# Mutating a minibinder against a PadR-like regulator

The target is a PadR-like family transcriptional regulator from Bacillaceae.

Target sequence: MALRYALLGLLTKGEATGYELNQRFKETMIHFWKAHHTQIYRELGKMEQEQLVSSHVIHQVEYPDKKLYKLEKQGQHLLLQWMMNMNVAQPTLKDDLLLKASLFHLIPKDVALSYLQKAKEQHLFGVGLMNEWRTTHFPGNEFSSADLGEYLTSEFGRRYMQHWIDWCDWAMAIIESEKNKESIERKQE

Starting binder: QRSIADAFNDNYEFLTDLFKAALEQNKKNGGSEETKAKIVALFEEHADKLVKKYAKKANGDDDDDDDDEEEEEALAMEHEFLLLIAEDQ

Predicted complex (target, then binder):
Amino acid sequence: MALRYALLGLLTKGEATGYELNQRFKETMIHFWKAHHTQIYRELGKMEQEQLVSSHVIHQVEYPDKKLYKLEKQGQHLLLQWMMNMNVAQPTLKDDLLLKASLFHLIPKDVALSYLQKAKEQHLFGVGLMNEWRTTHFPGNEFSSADLGEYLTSEFGRRYMQHWIDWCDWAMAIIESEKNKESIERKQE
Amino acid sequence: QRSIADAFNDNYEFLTDLFKAALEQNKKNGGSEETKAKIVALFEEHADKLVKKYAKKANGDDDDDDDDEEEEEALAMEHEFLLLIAEDQ
């Protein structure tokens, strides 16, 4: 449902093939929205049927033909109406590691610690990539009005990854404390 | 829900777009006619695989592919095309 608004938003920056939209989506929206290439192509087809976008073929002498999608006036209007709707949906979070963490009492503590250490390392890598991307795209933390959205959501992504790092450290400390209690209890038997 | 024909068309359009992007990148890089021929052959190989894969699905009761598997296949195809261009450099 919301995927169409992301695609309409990407098309405000110019015409694109489905592949180029897939690339733009993965560069700018992967931190908060997941979509596979087939979902993108399927939605483009639906939006074309609804006249929110159109496509045209550019015939090239030295290159294969290109099918470019273009944002139509109806699509611009729909995107703006959706953006102006103040109804905010409740957030949902589905995370495999958090589900496993809720069940860590069923596995050895060293295994639980390994899961958390791996998650921390992945998020440390992600924070590094995000910092480089933001430095490149927003030097000196400066941005044009057209970049406001990416400035806001990339910072959300950075803070989200940092939160995971902090949570992993805290959770590992809790599990280490529980290991020490077990060792003390066994010695007192 | 998603028909077999819709799944084929989505993946075929992706492959075609990727092929066109690879040809354009190769020309921008000053790539050889040999590399261009390899890009064309790779496209034909994957196009044939898609036709055969979806012909089997249309004839049989094989629906264990999901969106994640298709995405992994798409990324692998993209990697193959990028490697051809990189090897010419």

All structures and outcomes here are computed predictions, not measurements.

## Step 1: E70→N

Does E70→N in the binder raise binding? It doesn't; predicted binding is flat.

E70, in the binder's third helix, rests against target T38, and the shorter, uncharged asparagine does the same, so this contact seems not to need a charge. Binder D10 also gains contact with target R42, and binder D67 a hydrogen bond to target T38, without evident benefit. The starting design remains the template, the best design so far and the one each step mutates.

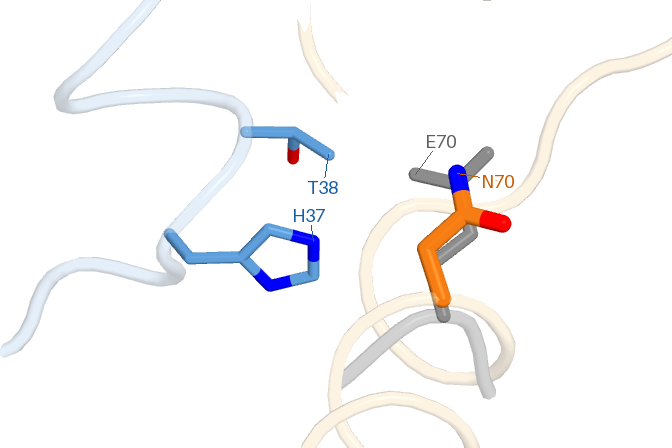
E70→N beside target H37 and T38, with the old side chain gray, the new one orange and target residues blue. Dashes in these pictures mark polar contacts in a single prediction; only those that persist from model to model count as bonds in the text.

## Step 2: E78→W

How does E78→W affect affinity? Predicted affinity decreases, and the template stays.

In helix 3, binder E78 lies against target Y19 and hydrogen-bonds to it. With tryptophan, the binder cannot be placed reliably on the target. The bulky ring lacks glutamate's acceptor oxygens, so a lost bond or crowding could be responsible.

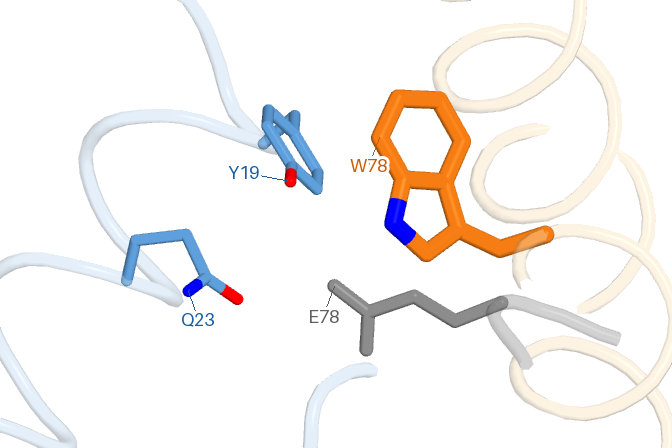
E78→W with target Y19 and Q23.

## Step 3: E13→F

Does E13→F weaken or strengthen the binder's grip? It weakens the modelled grip and is set aside.

Binder E13, in helix 1, touches target Y41 and hydrogen-bonds to target Y69. Phenylalanine cannot make that bond, and its rigid ring may fit poorly, though the variant gives no dependable complex to check.

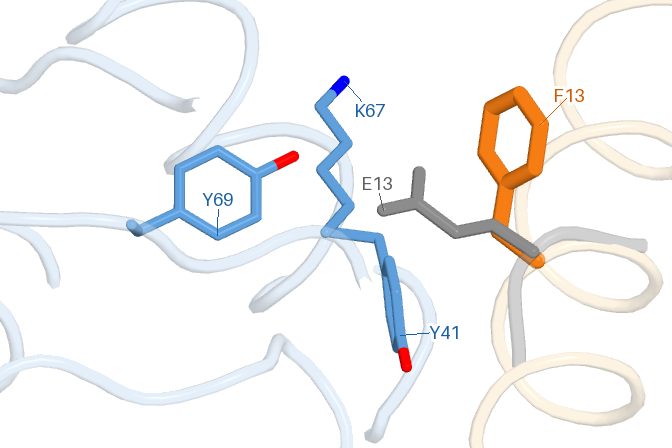
E13→F near target Y41, K67 and Y69.

## Step 4: R2→Q

Would you keep R2→Q or drop it? Either would do; computed binding doesn't shift, and the template retains R2.

This binder loop residue touches target T38 and R42, putting positive charges close together. Glutamine removes that pairing but has no lasting contact of its own, while binder D10 gains a salt bridge to target R42. These changes may cancel, or may simply matter little.

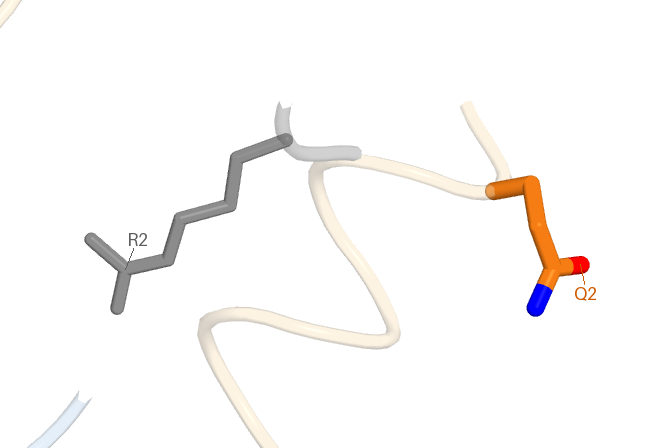
R2→Q, with the old binder overlaid on the new pose and no target residue near enough to draw.

## Step 5: D10→G + F14→Y + E70→R

How does D10→G + F14→Y + E70→R rate as a change to binding? It is predicted to be harmful and is not kept.

In the template, binder D10 meets target Y41, binder F14 nestles among target Y19, H37 and Y41, and binder E70 touches target T38. The variant's placement is uncertain. Glycine could loosen helix 1, tyrosine's hydroxyl could crowd a snug site, and arginine reverses a charge, but none can be singled out.

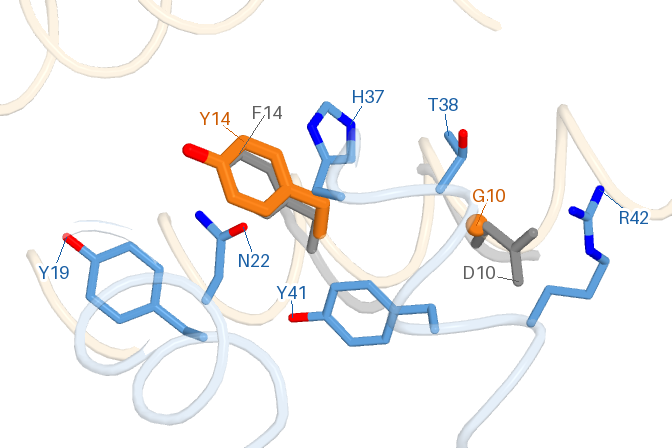
F14→Y + D10→G among target Y19, N22, H37, T38, Y41 and R42.

## Step 6: E13→P

Is E13→P worth pursuing? No, it is expected to bind worse.

No reliable complex emerges. Proline cannot reproduce the hydrogen bond from binder E13 to target Y69. It also lacks the backbone NH that helps hold a helix together, so it may distort helix 1.

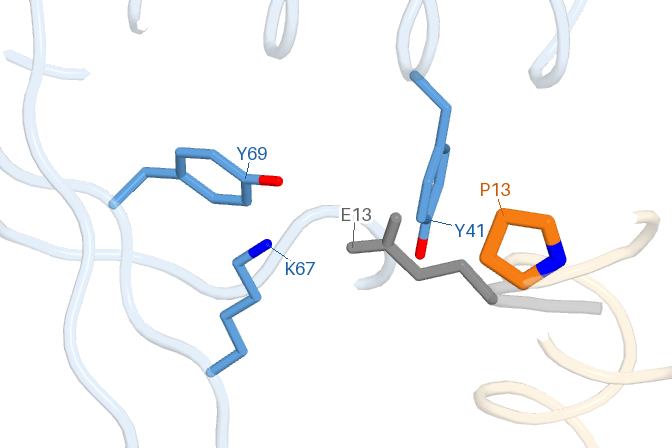
E13→P next to target Y41, K67 and Y69.

## Step 7: E71→L

Does E71→L raise binding? No, it lowers predicted binding, so E71 stays.

From helix 3, binder E71 forms a salt bridge with target K26, leans on target H36 and hydrogen-bonds to both the backbone and side chain of target H37. Leucine can supply none of the polar interactions, which probably explains why the variant has no clear docking position.

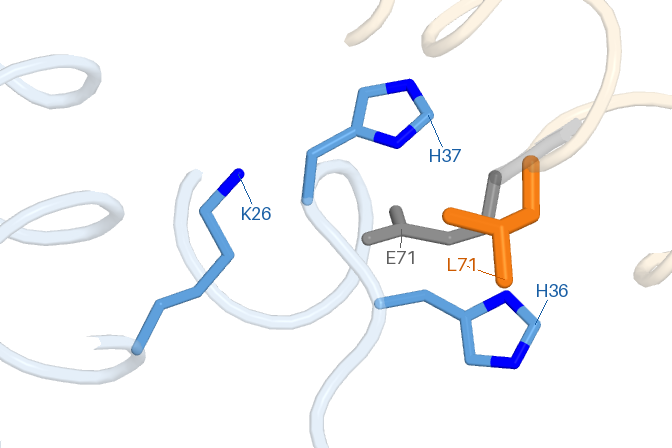
E71→L with target K26, H36 and H37.

## Step 8: N11→Q + A21→Y + L82→F

What does N11→Q + A21→Y + L82→F do to affinity? Computed affinity increases, and this variant becomes the template.

In helix 1, binder Q11 preserves asparagine's hydrogen bond to target H37, and binder Y21 offers target Y19 an aromatic ring where alanine offered a methyl group. In helix 3, binder F82 just grazes target Y19, with which leucine had no consistent contact. Binder D67 also gains a hydrogen bond to target T38. Fuller packing around target Y19 is a plausible cause, but the credit belongs to the set.

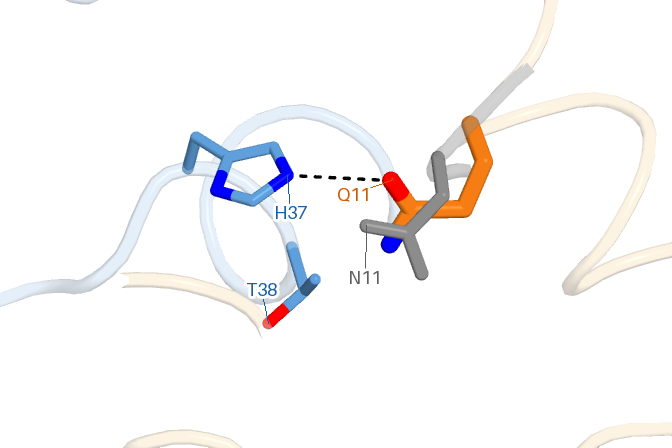
N11→Q beside target H37 and T38.

## Step 9: D17→S

Does D17→S loosen or tighten the grip? It loosens the predicted grip greatly and is discarded.

Binder D17, in helix 1, sits against target Y19 and hydrogen-bonds to target Y41 and to the backbone of target G18 and Y19. The serine variant cannot be docked with confidence. A short side chain with a lone hydroxyl probably cannot span the partners that a carboxylate links.

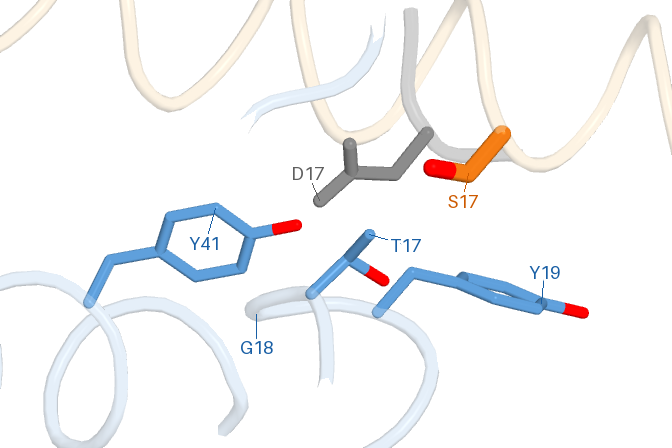
D17→S among target T17, G18, Y19 and Y41.

## Step 10: E13→P

On the current template, would you keep E13→P or drop it? Drop it; modelled binding suffers.

This time the complex can be inspected. Proline still touches target Y41 but loses glutamate's packing and hydrogen bond with target Y69. Other contacts shift too: binder D10 leaves target Y41, while binder L23 reaches target P64. That pattern would fit a disturbed helix 1.

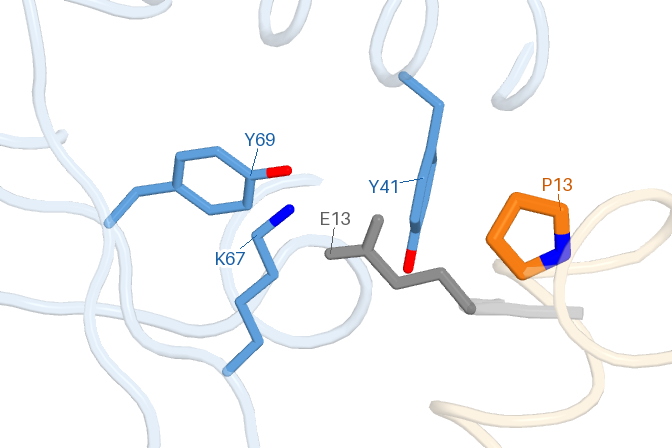
E13→P with target Y41, K67 and Y69.

## Step 11: D10→I

How would you rate D10→I for binding? It is predicted to be highly beneficial, and it joins the template.

Binder D10 touches only target Y41, whereas isoleucine reaches from helix 1 across target T38, Y41 and R42. Binder R2 also loses its like-charge contact with target R42, although removing that in step 4 brought no gain. Threonine, tyrosine and arginine all have nonpolar surface alongside their polar groups, and a branched hydrocarbon probably covers it better than aspartate does.

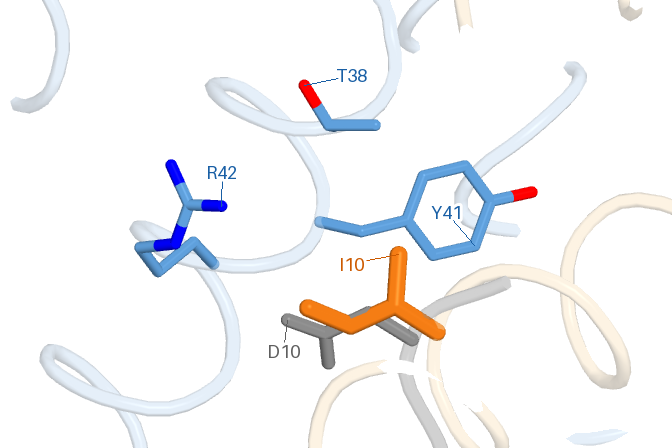
D10→I beside target T38, Y41 and R42.

## Step 12: K20→L

Does K20→L deserve pursuing? Yes, it is predicted to bind better and is carried forward.

Binder K20, in helix 1, lies along target P64, D65 and K66, hydrogen-bonding to target Q60 and the backbone of target P64 and D65. Leucine keeps only the contact with target K66, so the contacts alone don't explain the gain. Perhaps lysine's bonds scarcely repay the cost of shedding water, or a neutral side chain is a better neighbor for target K66.

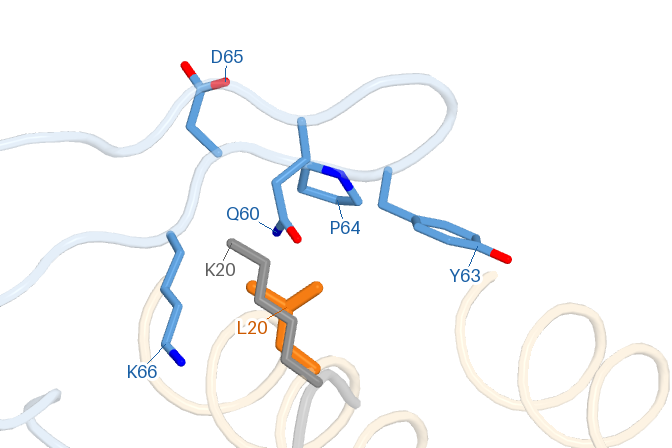
K20→L with target Q60, Y63, P64, D65 and K66.

## Step 13: E70→N

Does E70→N raise binding on this template? It doesn't; computed binding is level again, and E70 stays.

Where binder E70 rests on target T38, asparagine only brushes target H37 and T38. Binder R2 also returns to the side of target R42. As in step 1, the glutamate's charge appears dispensable.

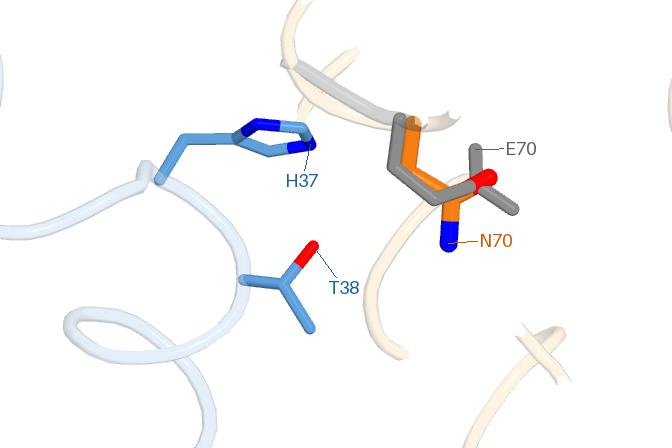
E70→N near target H37 and T38.

## Step 14: Q11→G

What effect does Q11→G have on affinity? None is discernible in the prediction, so the template keeps Q11.

Glycine gives up glutamine's hydrogen bond and packing with target H37, and binder Y21 loses touch with target Q23. The bond from position 11 thus seems to add little here, perhaps because water can replace it.

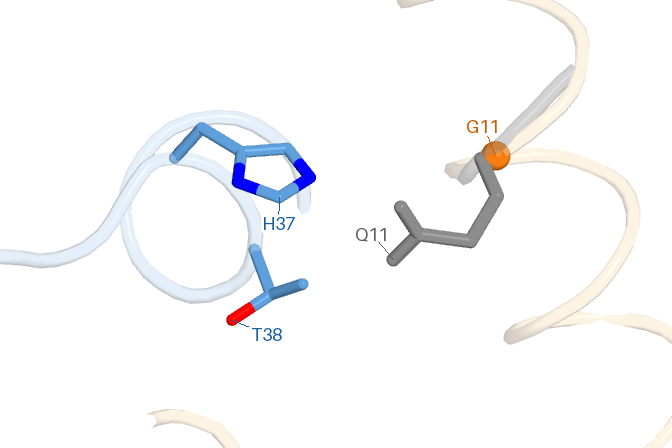
Q11→G with target H37 and T38.

## Step 15: I10→K + Y21→H + K36→Y

Does I10→K + Y21→H + K36→Y weaken or strengthen the grip? It sharply weakens the predicted grip, and the template stands.

Binder K10 loses isoleucine's contact with target T38 and brings a positive charge to target R42. Binder H21 keeps target Y19 but loses target Q23. In helix 2, binder Y36 retains lysine's hydrogen bond to target Y63 and adds packing there.

Elsewhere, binder Q11 and D68 lose hydrogen bonds to target H37 and H36, respectively, and binder E24 loses its salt bridge to target K66. Step 11 makes position 10 a suspect, but these mutations are not tested separately.

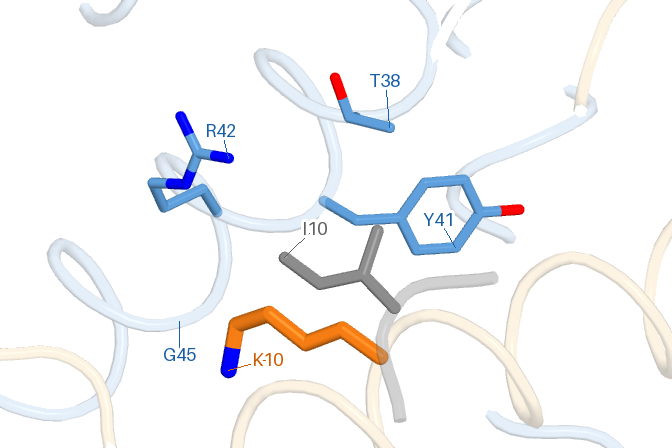
I10→K among target T38, Y41, R42 and G45.

## Step 16: A74→G

Should A74→G be kept or dropped? Either way, expected binding holds steady, and the template retains A74.

Alanine's methyl group, in binder helix 3, rests on target H37, which glycine only skims. Binder E70 gains a hydrogen bond to target T38, while binder Y21 parts from target Q23. The methyl contact appears to be minor.

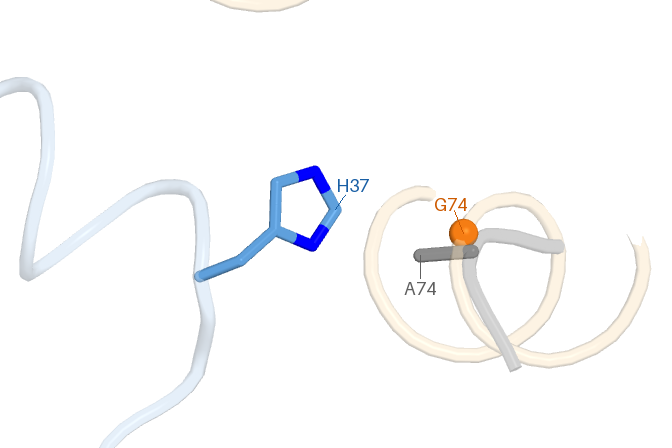
A74→G beside target H37.

## Step 17: E13→Q

How does E13→Q rate for binding? The prediction is neutral, so E13 remains.

Glutamine stays against target Y41 and adds contact with target K67, but loses the hydrogen bond to target Y69. Neither that bond nor the charge seems essential, which suggests that phenylalanine and proline fare worse because of their shape or their effect on the helix.

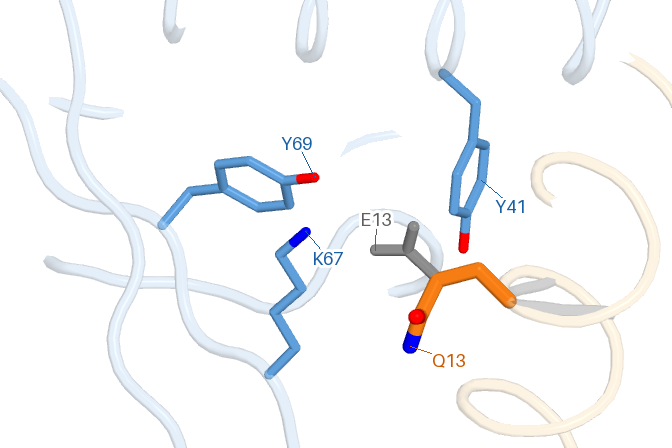
E13→Q with target Y41, K67 and Y69.

## Step 18: T16→I + E70→N + E78→A

Is T16→I + E70→N + E78→A worth pursuing? No, it is predicted to bind far worse.

In the template, binder T16 in helix 1 touches target P64, binder E70 meets target T38, and binder E78 hydrogen-bonds to target Y19. The variant yields no trustworthy arrangement. E70→N alone is neutral, which points toward the other mutations or the combination. Losing the bond to target Y19 would fit step 2, but T16→I cannot be ruled out.

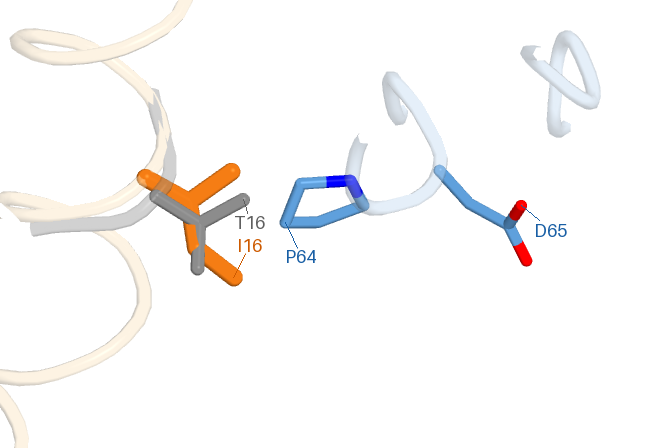
T16→I near target P64 and D65, with the variant overlaid on the earlier design's pose.

## The best design

The best design is the template from step 12, carrying D10→I + N11→Q + K20→L + A21→Y + L82→F. It is predicted to bind far better than the start, and its interface is modelled with confidence.

Final binder: QRSIADAFNIQYEFLTDLFLYALEQNKKNGGSEETKAKIVALFEEHADKLVKKYAKKANGDDDDDDDDEEEEEALAMEHEFFLLIAEDQ

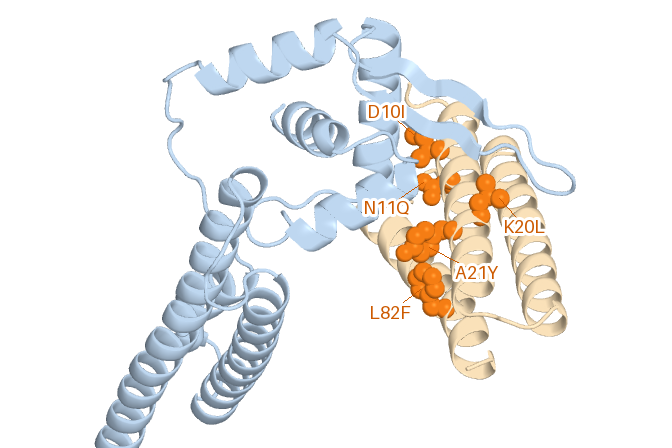
The whole final complex, with the target pale blue, the binder pale orange and side chains that differ from the start as orange spheres.

## What this target wants from a binder

The predictions favor acidic anchors on binder helices 1 and 3: D17 for target Y41 and the G18–Y19 backbone, E71 for target K26 and H37, and probably E78 for target Y19.

Around these they favor nonpolar side chains, above all isoleucine at binder position 10, against target T38, Y41 and R42, and also leucine at binder position 20, beside target K66. The binder's aromatic F14 and Y21 both meet target Y19, although neither is tested alone. Binder position 13 accepts glutamate or glutamine, and positions 2, 11, 70 and 74 tolerate the single mutations tried.

The predictions argue against proline or phenylalanine at binder position 13 and, less certainly, glycine or lysine at position 10. They also disfavor every tested replacement of an anchoring carboxylate, with the largest loss from a single mutation at binder D17.